Designing a Minibinder for a TRM10-Type Methyltransferase

The target is a SAM-dependent MTase TRM10-type domain-containing protein from Adineta steineri, and the sequence shown may be just one domain of it.

Target sequence: MSSVPSPDIHSDENETTVESTKQKRLPRSAKKRLRYERLREQRKLTGKKKKKRTPSNPTASIVIPSDSSEILTDQLVSVTGKTFKRAANERLAEINRDSEAPMICIDCAYNESMSSKEIASLARQIGRCYSSNRRATKPVRLILTNWSNDSLLAQECRRVNNGFDNYQIILDDKPIYETYPSERLIYLSPNGDKILTEVNEQTIHVIGGLVDESVRKNMTYQSCQDKNITCCKLPIETYMEHSVTGGTFNQILSINQVFDILVTYMTTNDWGQTLKKNIPERKGWVIKNTEDSDNKNKIETV

The site is a mostly helical surface, with a hydrophobic middle and polar or charged edges. The binder is a minibinder of 80 residues.

Starting binder sequence: NENEEKAKEILNKIDEDEEKGTFSLEKAQTIIKSFSKELFGDGDDDDDDSEASKALDKLRLKIYFKLKEFLEKEAAKESQ

Folding the sequences together gives this model.
């Protein structure tokens, strides 16, 4: 029972400089004009941004709500410049009390395998998962397992995440498999021997709290084998292909990127759309140009 | 107080239109413009921990997520 609403929403505040104005000395009318100018420029750019999709007449009466859903989404964010931190934390507290709400676990069992720099990185990624959950249309119960309040990880979480003590995250000092049966668990690892075909809301998806290192690739997989827990990898290669100009290590996503993929899929129920939205193009992945991927997005063994 | 009643009104209109299947991008745009005016006023209130401010923030959050959910569904339709 930790209903302490006091989140830190740094990632929600776009760094587009809109609010970085330390200009509290600005006259009110100048501030208002500057805001209007930003909204006006944003609308021109977004609405005009290469919408020359050849085939259709771009304007006219057909598409006419003059703003696309993407433009309106940007406007919605701009209009709600005030943060709703308290209410958003209370919303997550209510989700945490709902036993029907989906659960995603970050397994914090690997701290002794990481440097202090890697633990600080993990702490930041945990904060990003919380921020994403707070903004999610369908939030989840976020649980950290193998958690110790006195660990370096806990110290780093409090240091890098403003208000971490008020985060609505479930903390458990035990492994997830001591509370939930292995049949409800799917561990996500780039080395998983099965491909995740859906995100089932009754299944607890577990992300290893282990910041990337090639030396550690199989640690999460081996743990799954030892505990007889299903280990899956995300279906990136099923729906995307490696760009010849990319050079990035293709299976290494940050913990918050994996979290975002899971949460997004619960809304879209579509891997192609979900992966396109959440895997940055600089990772060297592009969507495959084949309808089979989209039409065959159903549960497959493995 | 008055902002709270207006937020309730906006939320009720969204719910009604969703029930009837008549909610649209045009209506969402109208509410986004009205949402700014009705909820932020002329601007510079640094209200804090009052119960009225908390109640208003809850209503704002409900409106925000209803609009966000609708726009996400529309974006899925627009991706081609």
């Amino acid at each position: 029972m930790s209903s302490v609403p006091s989140p830190d929403i740094h990632s929600d505040e776009n760094e587009t400089t809109v609010e970085s104005t330390k200009q509290k000395r600005l006259p009110r009318s100048a501030k208002k004009r500057l805001r209007y100018e930003r909204l006006r420029e944003q609308r021109k750019l977004t609405g005009k941004k290469k919408k020359k999709r050849t085939p259709s007449n771009p304007t006219a009466s057909i598409v006419i709500p003059s703003d696309s859903s993407e433009i309106l989404t940007d406007q919605l964010v701009s209009v709600t410049g005030k943060t709703f931190k308290r209410a958003a934390n209370e919303r997550l507290a209510e989700i945490n009390r709902d036993s029907e709400a989906p659960m995603i676990c970050i397994d914090c069992a690997y701290n002794e395998s990481m440097s202090s720099k890697e633990i600080a990185s993990l702490a930041r990624q945990i904060g990003r998962c919380y921020s994403s959950n707070r903004r999610a249309t369908k939030p989840v119960r976020l649980i950290l397992t193998n958690w110790s309040n006195d660990s370096l990880l806990a110290q780093e979480c409090r240091r890098v995440n403003n208000g971490f003590d008020n985060y609505q995250i479930i903390l458990d000092d035990k492994p997830i498999y001591e509370t939930y049966p292995s049949e409800r668990l799917i561990y996500l690892s780039p080395n998983g021997d099965k491909i995740l075909t859906e995100v089932n809301e009754q299944t607890i998806h577990v992300i290893g709290g282990l910041v990337d290192e090639s030396v550690r690739k199989n640690m999460t997989y081996q743990s799954c084998q030892d505990k007889n827990i299903t280990c899956c990898k995300l279906p990136i290669e099923t729906y995307m292909e490696h760009s010849v100009t990319g050079g990035t290590f293709n299976q290494i996503l940050s913990i918050n990127q994996v979290f975002d993929i899971l949460v997004t899929y619960m809304t879209t129920n579509d891997w192609g759309q979900t992966l396109k939205k959440n895997i940055p193009e600089r990772k060297g992945w592009v969507i495959k140009n084949t309808e089979d991927s989209d039409n065959k997005n159903k549960i497959e063994t493995v | 107080n008055e902002n709270e009643e207006k937020a309730k009104e906006i939320l009720n209109k969204i719910d009604e239109d969703e029930e009837k299947g008549t909610f649209s991008l045009e209506k969402a745009q109208t509410i986004i413009k009205s949402f700014s005016k009705e909820l932020f006023g002329d601007g510079d209130d640094d209200d804090d921990d009052s119960e009225a401010s908390k109640a208003l923030d809850k209503l704002r959050l409900k409106i925000y997520f209803k609009l966000k959910e609708f726009l996400e569904k529309e974006a899925a339709k627009e991706s081609q």

In the starting complex, the binder's second and third helices lie against a patch formed by target Leu72, Leu76, Val79, Thr80 and Phe84. Target Asp67 and Ser69 mark one end of this stretch and Arg86 and Arg91 the other, with Arg135, Ala136 and Thr137 alongside. All structures and outcomes here come from a structure prediction model, and none is measured in an assay. Each design is made from the best one so far, called the incumbent, and is compared with it. Replacements are always in the binder.

The first design puts serine in place of Gln29, arginine in place of Ile32 and glycine in place of Ala76. It scores below the starting binder, which remains the incumbent. On the second helix, the original Gln29 rests against target Asp67 and Leu72, and Ile32 against target Leu72, Gln75 and Leu76. Ala76, on the third helix, only grazes target Gln273. The model cannot place the variant reliably, so its contacts are unknown. A charge among leucines and a glycine within a helix are both plausible costs, but the replacements cannot be judged separately.

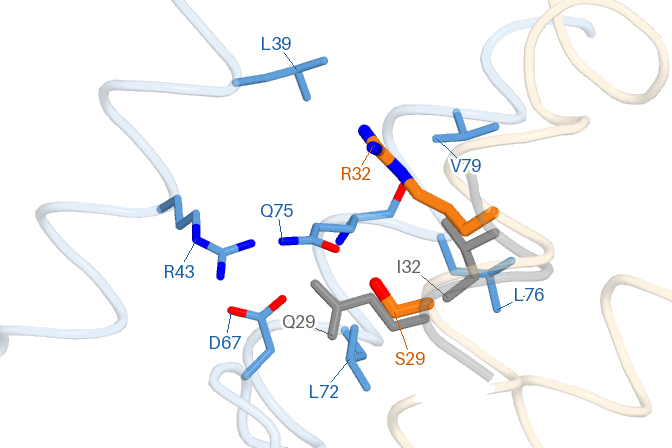
Arginine in place of Ile32 and serine in place of Gln29, laid onto the earlier pose near target Asp67, Leu72, Gln75 and Leu76, with old side chains gray, new ones orange and target residues blue. The close-ups each come from a single predicted structure, whose polar contacts are dashed; the text goes by what most predictions agree on, which may be fewer bonds.

The next design has lysine in place of Leu25, phenylalanine in place of Tyr64 and leucine in place of Glu74. Together they are predicted to strengthen binding, and all three are carried forward. On the second helix, Leu25 lies against target Ser69 and Leu72, whereas lysine touches Ser66 and Leu72 and hydrogen-bonds to the backbone of Asp67. Lysine can play both roles because its amine sits on a long hydrocarbon stem. On the third helix, Phe64 keeps the tyrosine's contacts with target Leu76 and Thr80 and adds Val77, Phe84 and Arg135, perhaps because a ring without a hydroxyl suits this largely nonpolar spot. Position 74 only brushes target Ser69 either way. The binder also shifts, and this comparison cannot say which replacement earns the gain.

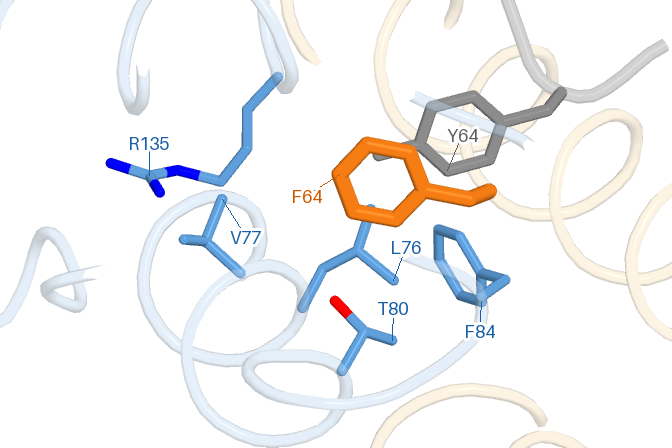
Phenylalanine in place of Tyr64, with target Leu76, Val77, Thr80, Phe84 and Arg135.

With serine in place of Glu2, the design scores about level with the incumbent and is not adopted. This position is on the first helix, and neither side chain has a lasting contact with the target, which probably explains the indifference.

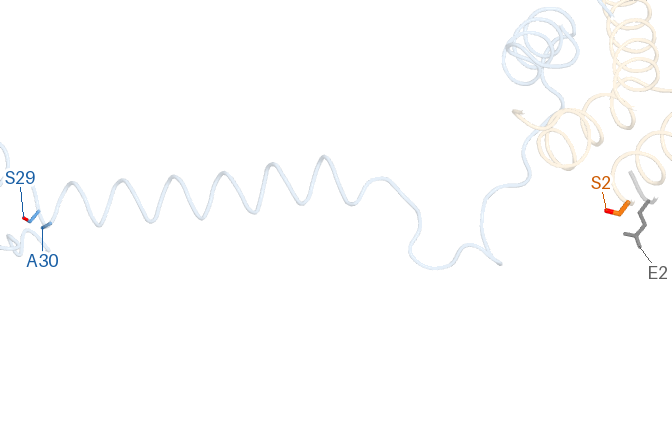
Serine in place of Glu2, with target Ser29 and Ala30.

Leucine in place of Lys68 is predicted to weaken binding greatly, so lysine stays. From the third helix, Lys68 leans on target Thr73 and hydrogen-bonds to the backbone of target Arg135. A leucine side chain has no donor for that bond. This is a likely cause, although the variant's placement is too uncertain to show it.

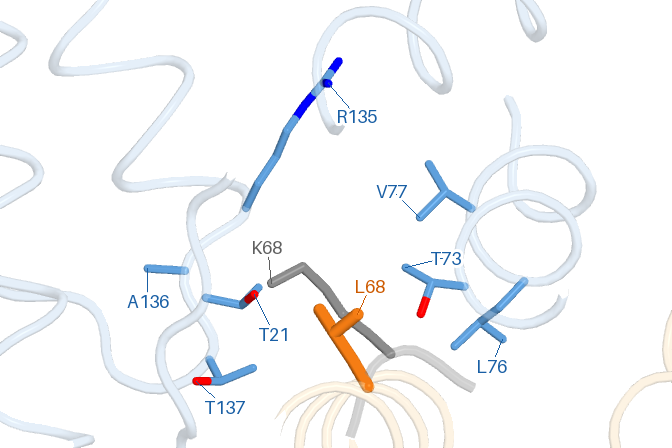
Leucine in place of Lys68, with target Thr73, Leu76, Val77, Arg135 and Thr137.

Arginine in place of Gln29 makes the design more likely to bind, by the model, and it becomes the incumbent. The glutamine hydrogen-bonds to the backbone of target Asp67, while arginine forms a salt bridge with that residue's side chain. Both lie against target Leu72. The binder shifts as well: its Lys37 reaches target Val79, and the backbone of its Phe40 pairs with the backbones of target Gly81 and Phe84. Some contacts go, including a salt bridge from binder Lys33 to the same Asp67, so the benefit may come from the new seating as well as the new charge pair.

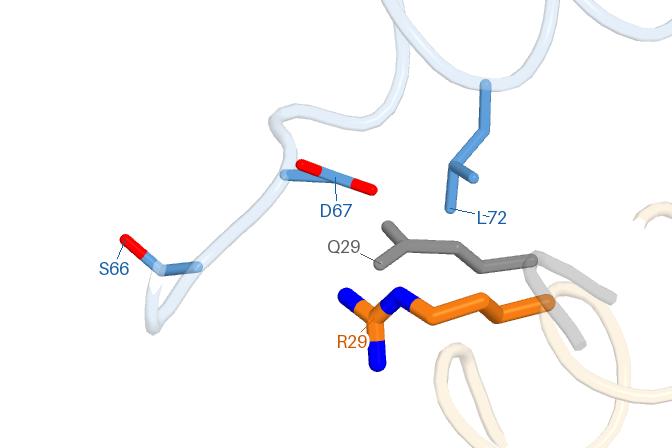
Arginine in place of Gln29, with target Ser66, Asp67 and Leu72.

A design with valine in place of Arg29 scores below the incumbent, and arginine is retained. Valine finds nonpolar partners in target Val63, Pro65 and Leu72, but gives up the salt bridge to Asp67. Hydrophobic contact alone appears to be worth less here than a long side chain with a positive tip.

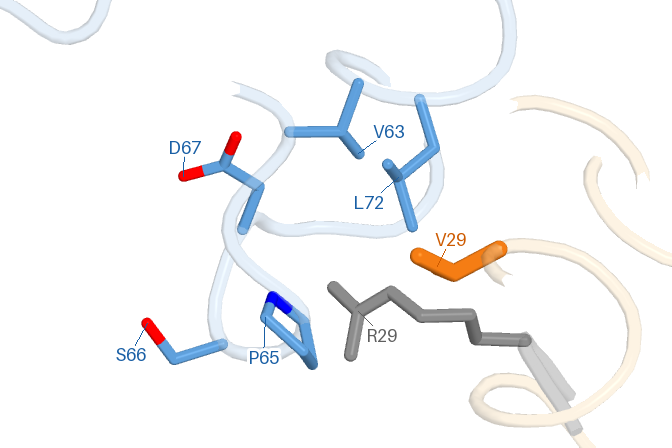
Valine in place of Arg29, with target Val63, Pro65, Asp67 and Leu72.

Another design combines proline in place of Asp42, phenylalanine in place of Arg60 and tyrosine in place of Leu71. It scores far below the incumbent and is dropped. Asp42, in the loop between the second and third helices, hydrogen-bonds to the backbone of target Lys82, and proline loses this bond. On the third helix, Arg60 rests on target Thr83, while phenylalanine hardly reaches Phe84. Tyr71 meets target Leu76 instead of the leucine's partners, Ser69 and Leu72. The binder moves, and its Lys25 and Arg29 also leave target Leu72. Any of these changes could contribute.

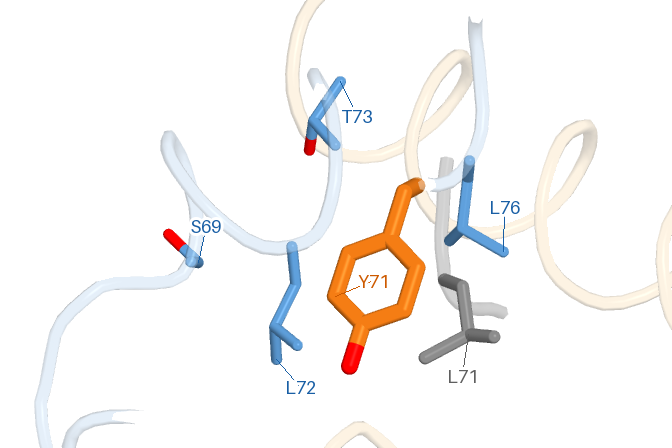
Tyrosine in place of Leu71, with target Ser69, Leu72, Thr73 and Leu76.

Glutamate in place of Asp47 scores above the incumbent and is carried forward. In the binder's acidic loop, the aspartate only skims target Arg86, and the glutamate, with the same charge and one more carbon, has no consistent partner on the target. The contacts do not explain this gain.

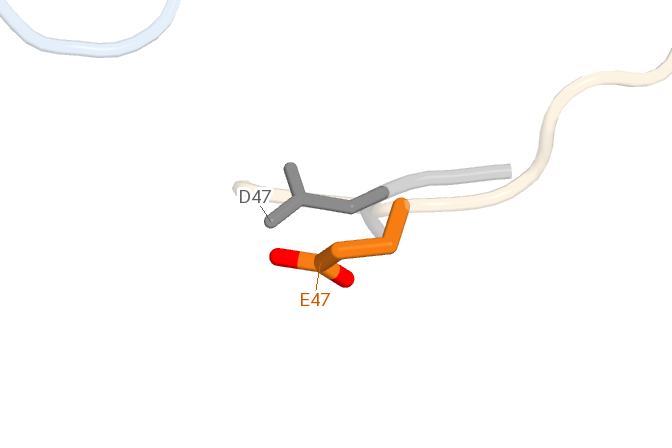
Glutamate in place of Asp47, with the old binder laid onto the new pose and no target residue near enough to draw.

Leucine in place of Lys25, a return to the starting residue, is predicted to weaken binding. Leucine touches target Ser69 and Leu72 but cannot make the lysine's hydrogen bond to the backbone of Asp67. Binder Glu78 also loses its bond to the backbone of target Ser69. This reversal isolates one member of the earlier triple replacement and shows that Lys25, which is kept, helps in its own right, probably through its polar tip.

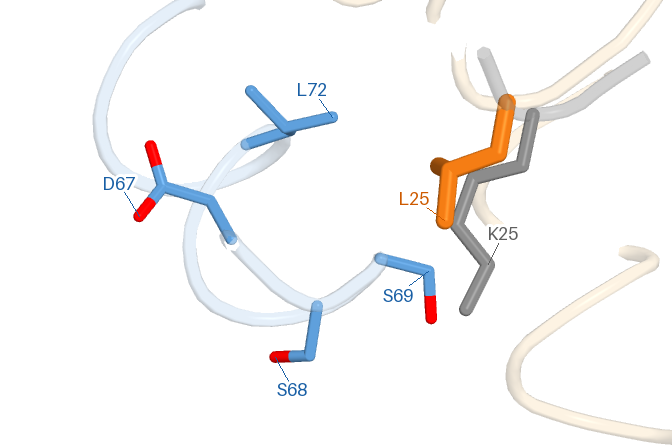
Leucine in place of Lys25, with target Asp67, Ser68, Ser69 and Leu72.

With valine in place of Ala76, the design is much less likely to bind, by the model. The alanine scarcely meets target Gln273, whereas valine presses on target Thr268. The binder shifts, breaking the backbone bonds from its Phe40 to target Phe84 and from its Gly41 to target Lys82. Valine is bulkier and less suited to a helix, and either property might disturb the fit. Alanine stays, a reminder that a residue with little contact can still matter.

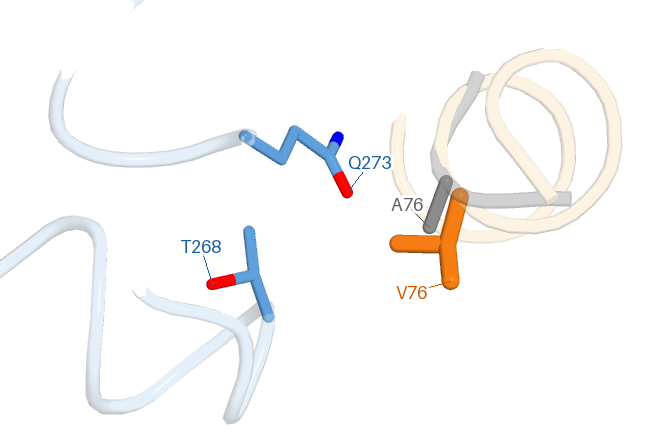
Valine in place of Ala76, with target Thr268 and Gln273 and the old binder laid onto the new pose.

Tyrosine in place of Phe40 scores far below the incumbent and is set aside. At the end of the second helix, either ring sits against target Leu76, Val79, Thr80 and Phe84. The difference lies in the main chain: position 40 trades its pairing with target Gly81 and Phe84 for a bond to Thr83, and binder Gly41 loses its backbone pairing with target Lys82 and Thr83. Accommodating the hydroxyl seems to pull this segment out of register.

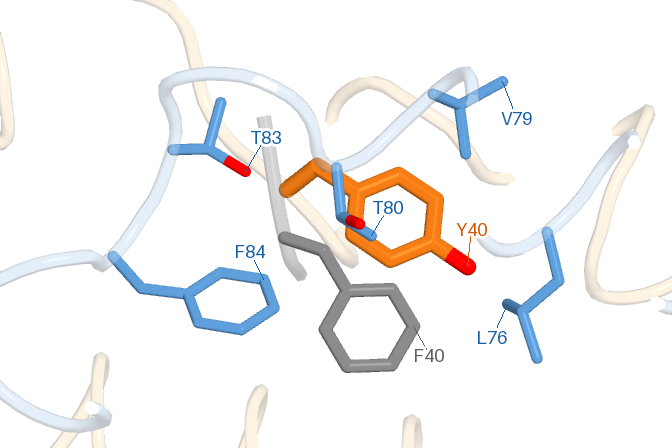
Tyrosine in place of Phe40, with target Leu76, Val79, Thr80, Thr83 and Phe84.

Next come lysine in place of Ser36, leucine in place of Lys68 and glutamate in place of Leu74. The combination is predicted to weaken binding sharply, and none of it is kept. In the incumbent, Ser36 sits against target Val79, Lys68 bonds to the backbone of target Arg135, and Leu74 grazes target Ser69. The variant has no dependable placement. Leucine at 68 has already done badly alone, so the result says little about the other two replacements.

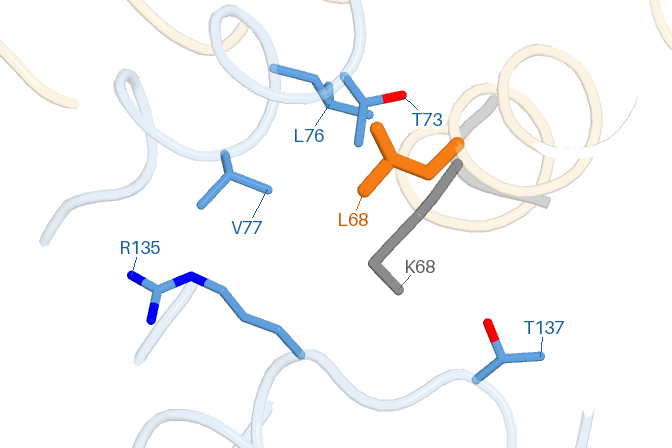
Leucine in place of Lys68, laid onto the earlier pose beside target Thr73, Leu76, Val77, Arg135 and Thr137.

Leucine in place of Lys68 is then tried alone on the present incumbent, and it scores far below it. This time the contacts can be read. Leucine settles against target Thr137, the bond to target Arg135 is gone, and binder Phe40 loses its backbone pairing too. The lysine thus appears to be an anchor whose loss is felt across the interface, and it remains.

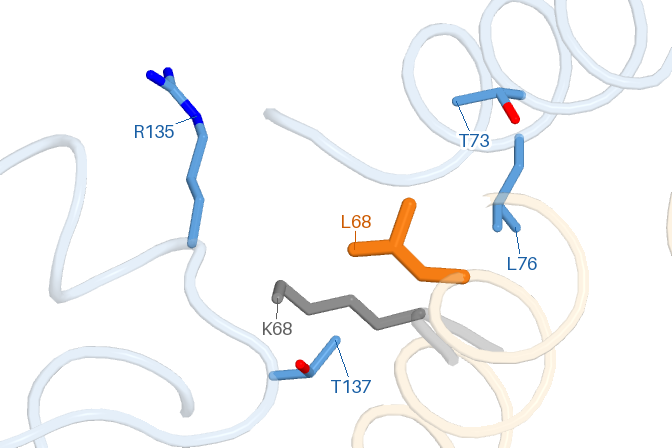
Leucine in place of Lys68, with target Thr73, Leu76, Arg135 and Thr137.

A design with isoleucine in place of Lys25, tyrosine in place of Phe64 and aspartate in place of Glu72 is, by the model, far less likely to bind. Isoleucine touches target Asp67 and Leu72 without the lysine's hydrogen bond, echoing leucine at this position. Tyr64 has the same partners as phenylalanine, target Leu76, Thr80 and Phe84. Further along the third helix, the shorter Asp72 lacks the glutamate's salt bridge to target Lys277. The binder shifts, and its Phe40 again loses its backbone pairing. The cost cannot be assigned to one replacement, and the incumbent stands.

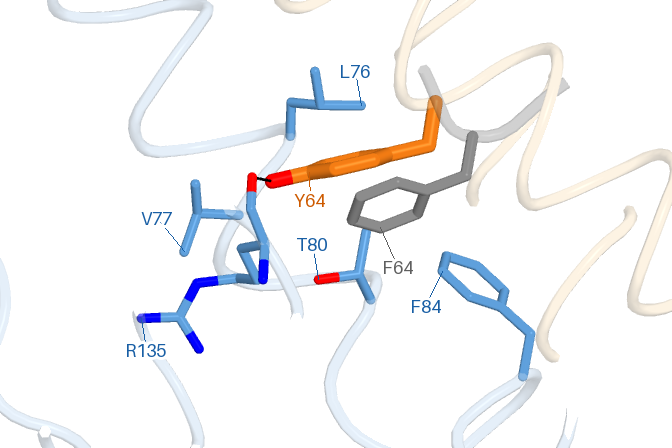
Tyrosine in place of Phe64, with target Leu76, Val77, Thr80, Phe84 and Arg135.

Threonine in place of Leu61 is predicted to weaken binding by a wide margin, and leucine is kept. From the third helix, Leu61 nestles among target Phe84, Ala87, Ala88 and Arg91. Threonine reaches only Phe84, and the binder changes position. A short, polar side chain probably cannot fill the space lined by the ring, the alanines and the arginine's stem.

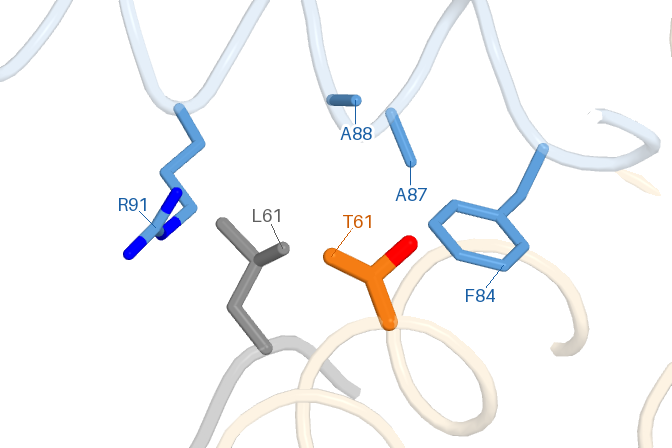
Threonine in place of Leu61, with target Phe84, Ala87, Ala88 and Arg91.

Another design carries tryptophan in place of Asp57, glutamate in place of Lys68 and phenylalanine in place of Leu71. It scores far below the incumbent and is discarded. All three positions are on the third helix. Asp57 forms a salt bridge with target Arg86 and touches Ala87, Lys68 bonds to the backbone of target Arg135, and Leu71 lies on target Ser69 and Leu72. The model finds no trustworthy arrangement for the variant, so the explanation rests on chemistry. Tryptophan cannot form the salt bridge, glutamate cannot donate the lysine's hydrogen bond, and phenylalanine needs more room, but their separate effects are unknown.

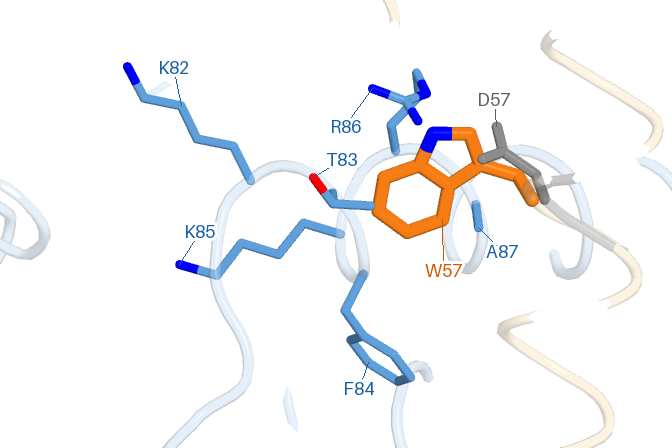
Tryptophan in place of Asp57, laid onto the earlier pose near target Thr83, Phe84, Arg86 and Ala87.

The best design overall has lysine in place of Leu25, arginine in place of Gln29, glutamate in place of Asp47, phenylalanine in place of Tyr64 and leucine in place of Glu74. It scores far above the starting binder, and its interface is predicted with confidence.

Final binder sequence: NENEEKAKEILNKIDEDEEKGTFSKEKARTIIKSFSKELFGDGDDDEDDSEASKALDKLRLKIFFKLKEFLEKLAAKESQ

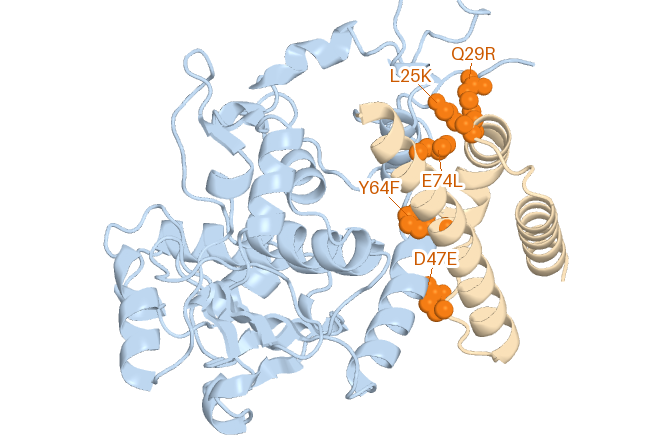
The whole final complex, with the target pale blue, the binder pale orange and the side chains that differ from the start as orange spheres.

Against this target, the predictions favor a hydrophobic center. Binder Phe40 and Phe64 cover the patch around target Leu76, Thr80 and Phe84, and binder Leu61 fills the space beside target Ala87 and Ala88. Single replacements support phenylalanine at 40 and leucine at 61, while Phe64 is tested only in combination. The backbone pairing of binder Phe40 and Gly41 with target Gly81 through Phe84 also seems worth protecting, since it frays in several of the designs that fall furthest.

Around that center, the predictions favor long, positively charged side chains on the binder: Lys68 for the backbone of target Arg135, and Lys25 and Arg29 near target Asp67 and Leu72. Arg29 keeps only its contact with Leu72 in the final complex, so its salt bridge is less certain than its benefit. Binder Asp57 and Glu72 pair with target Arg86 and Lys277, respectively, though neither is tested alone, and glutamate is preferred at binder position 47 for no visible reason. The changes to avoid, by the model, are a hydroxyl on the ring at 40, a small polar residue at 61, a branched residue such as valine at 76, and purely hydrophobic side chains at 25, 29 and especially 68.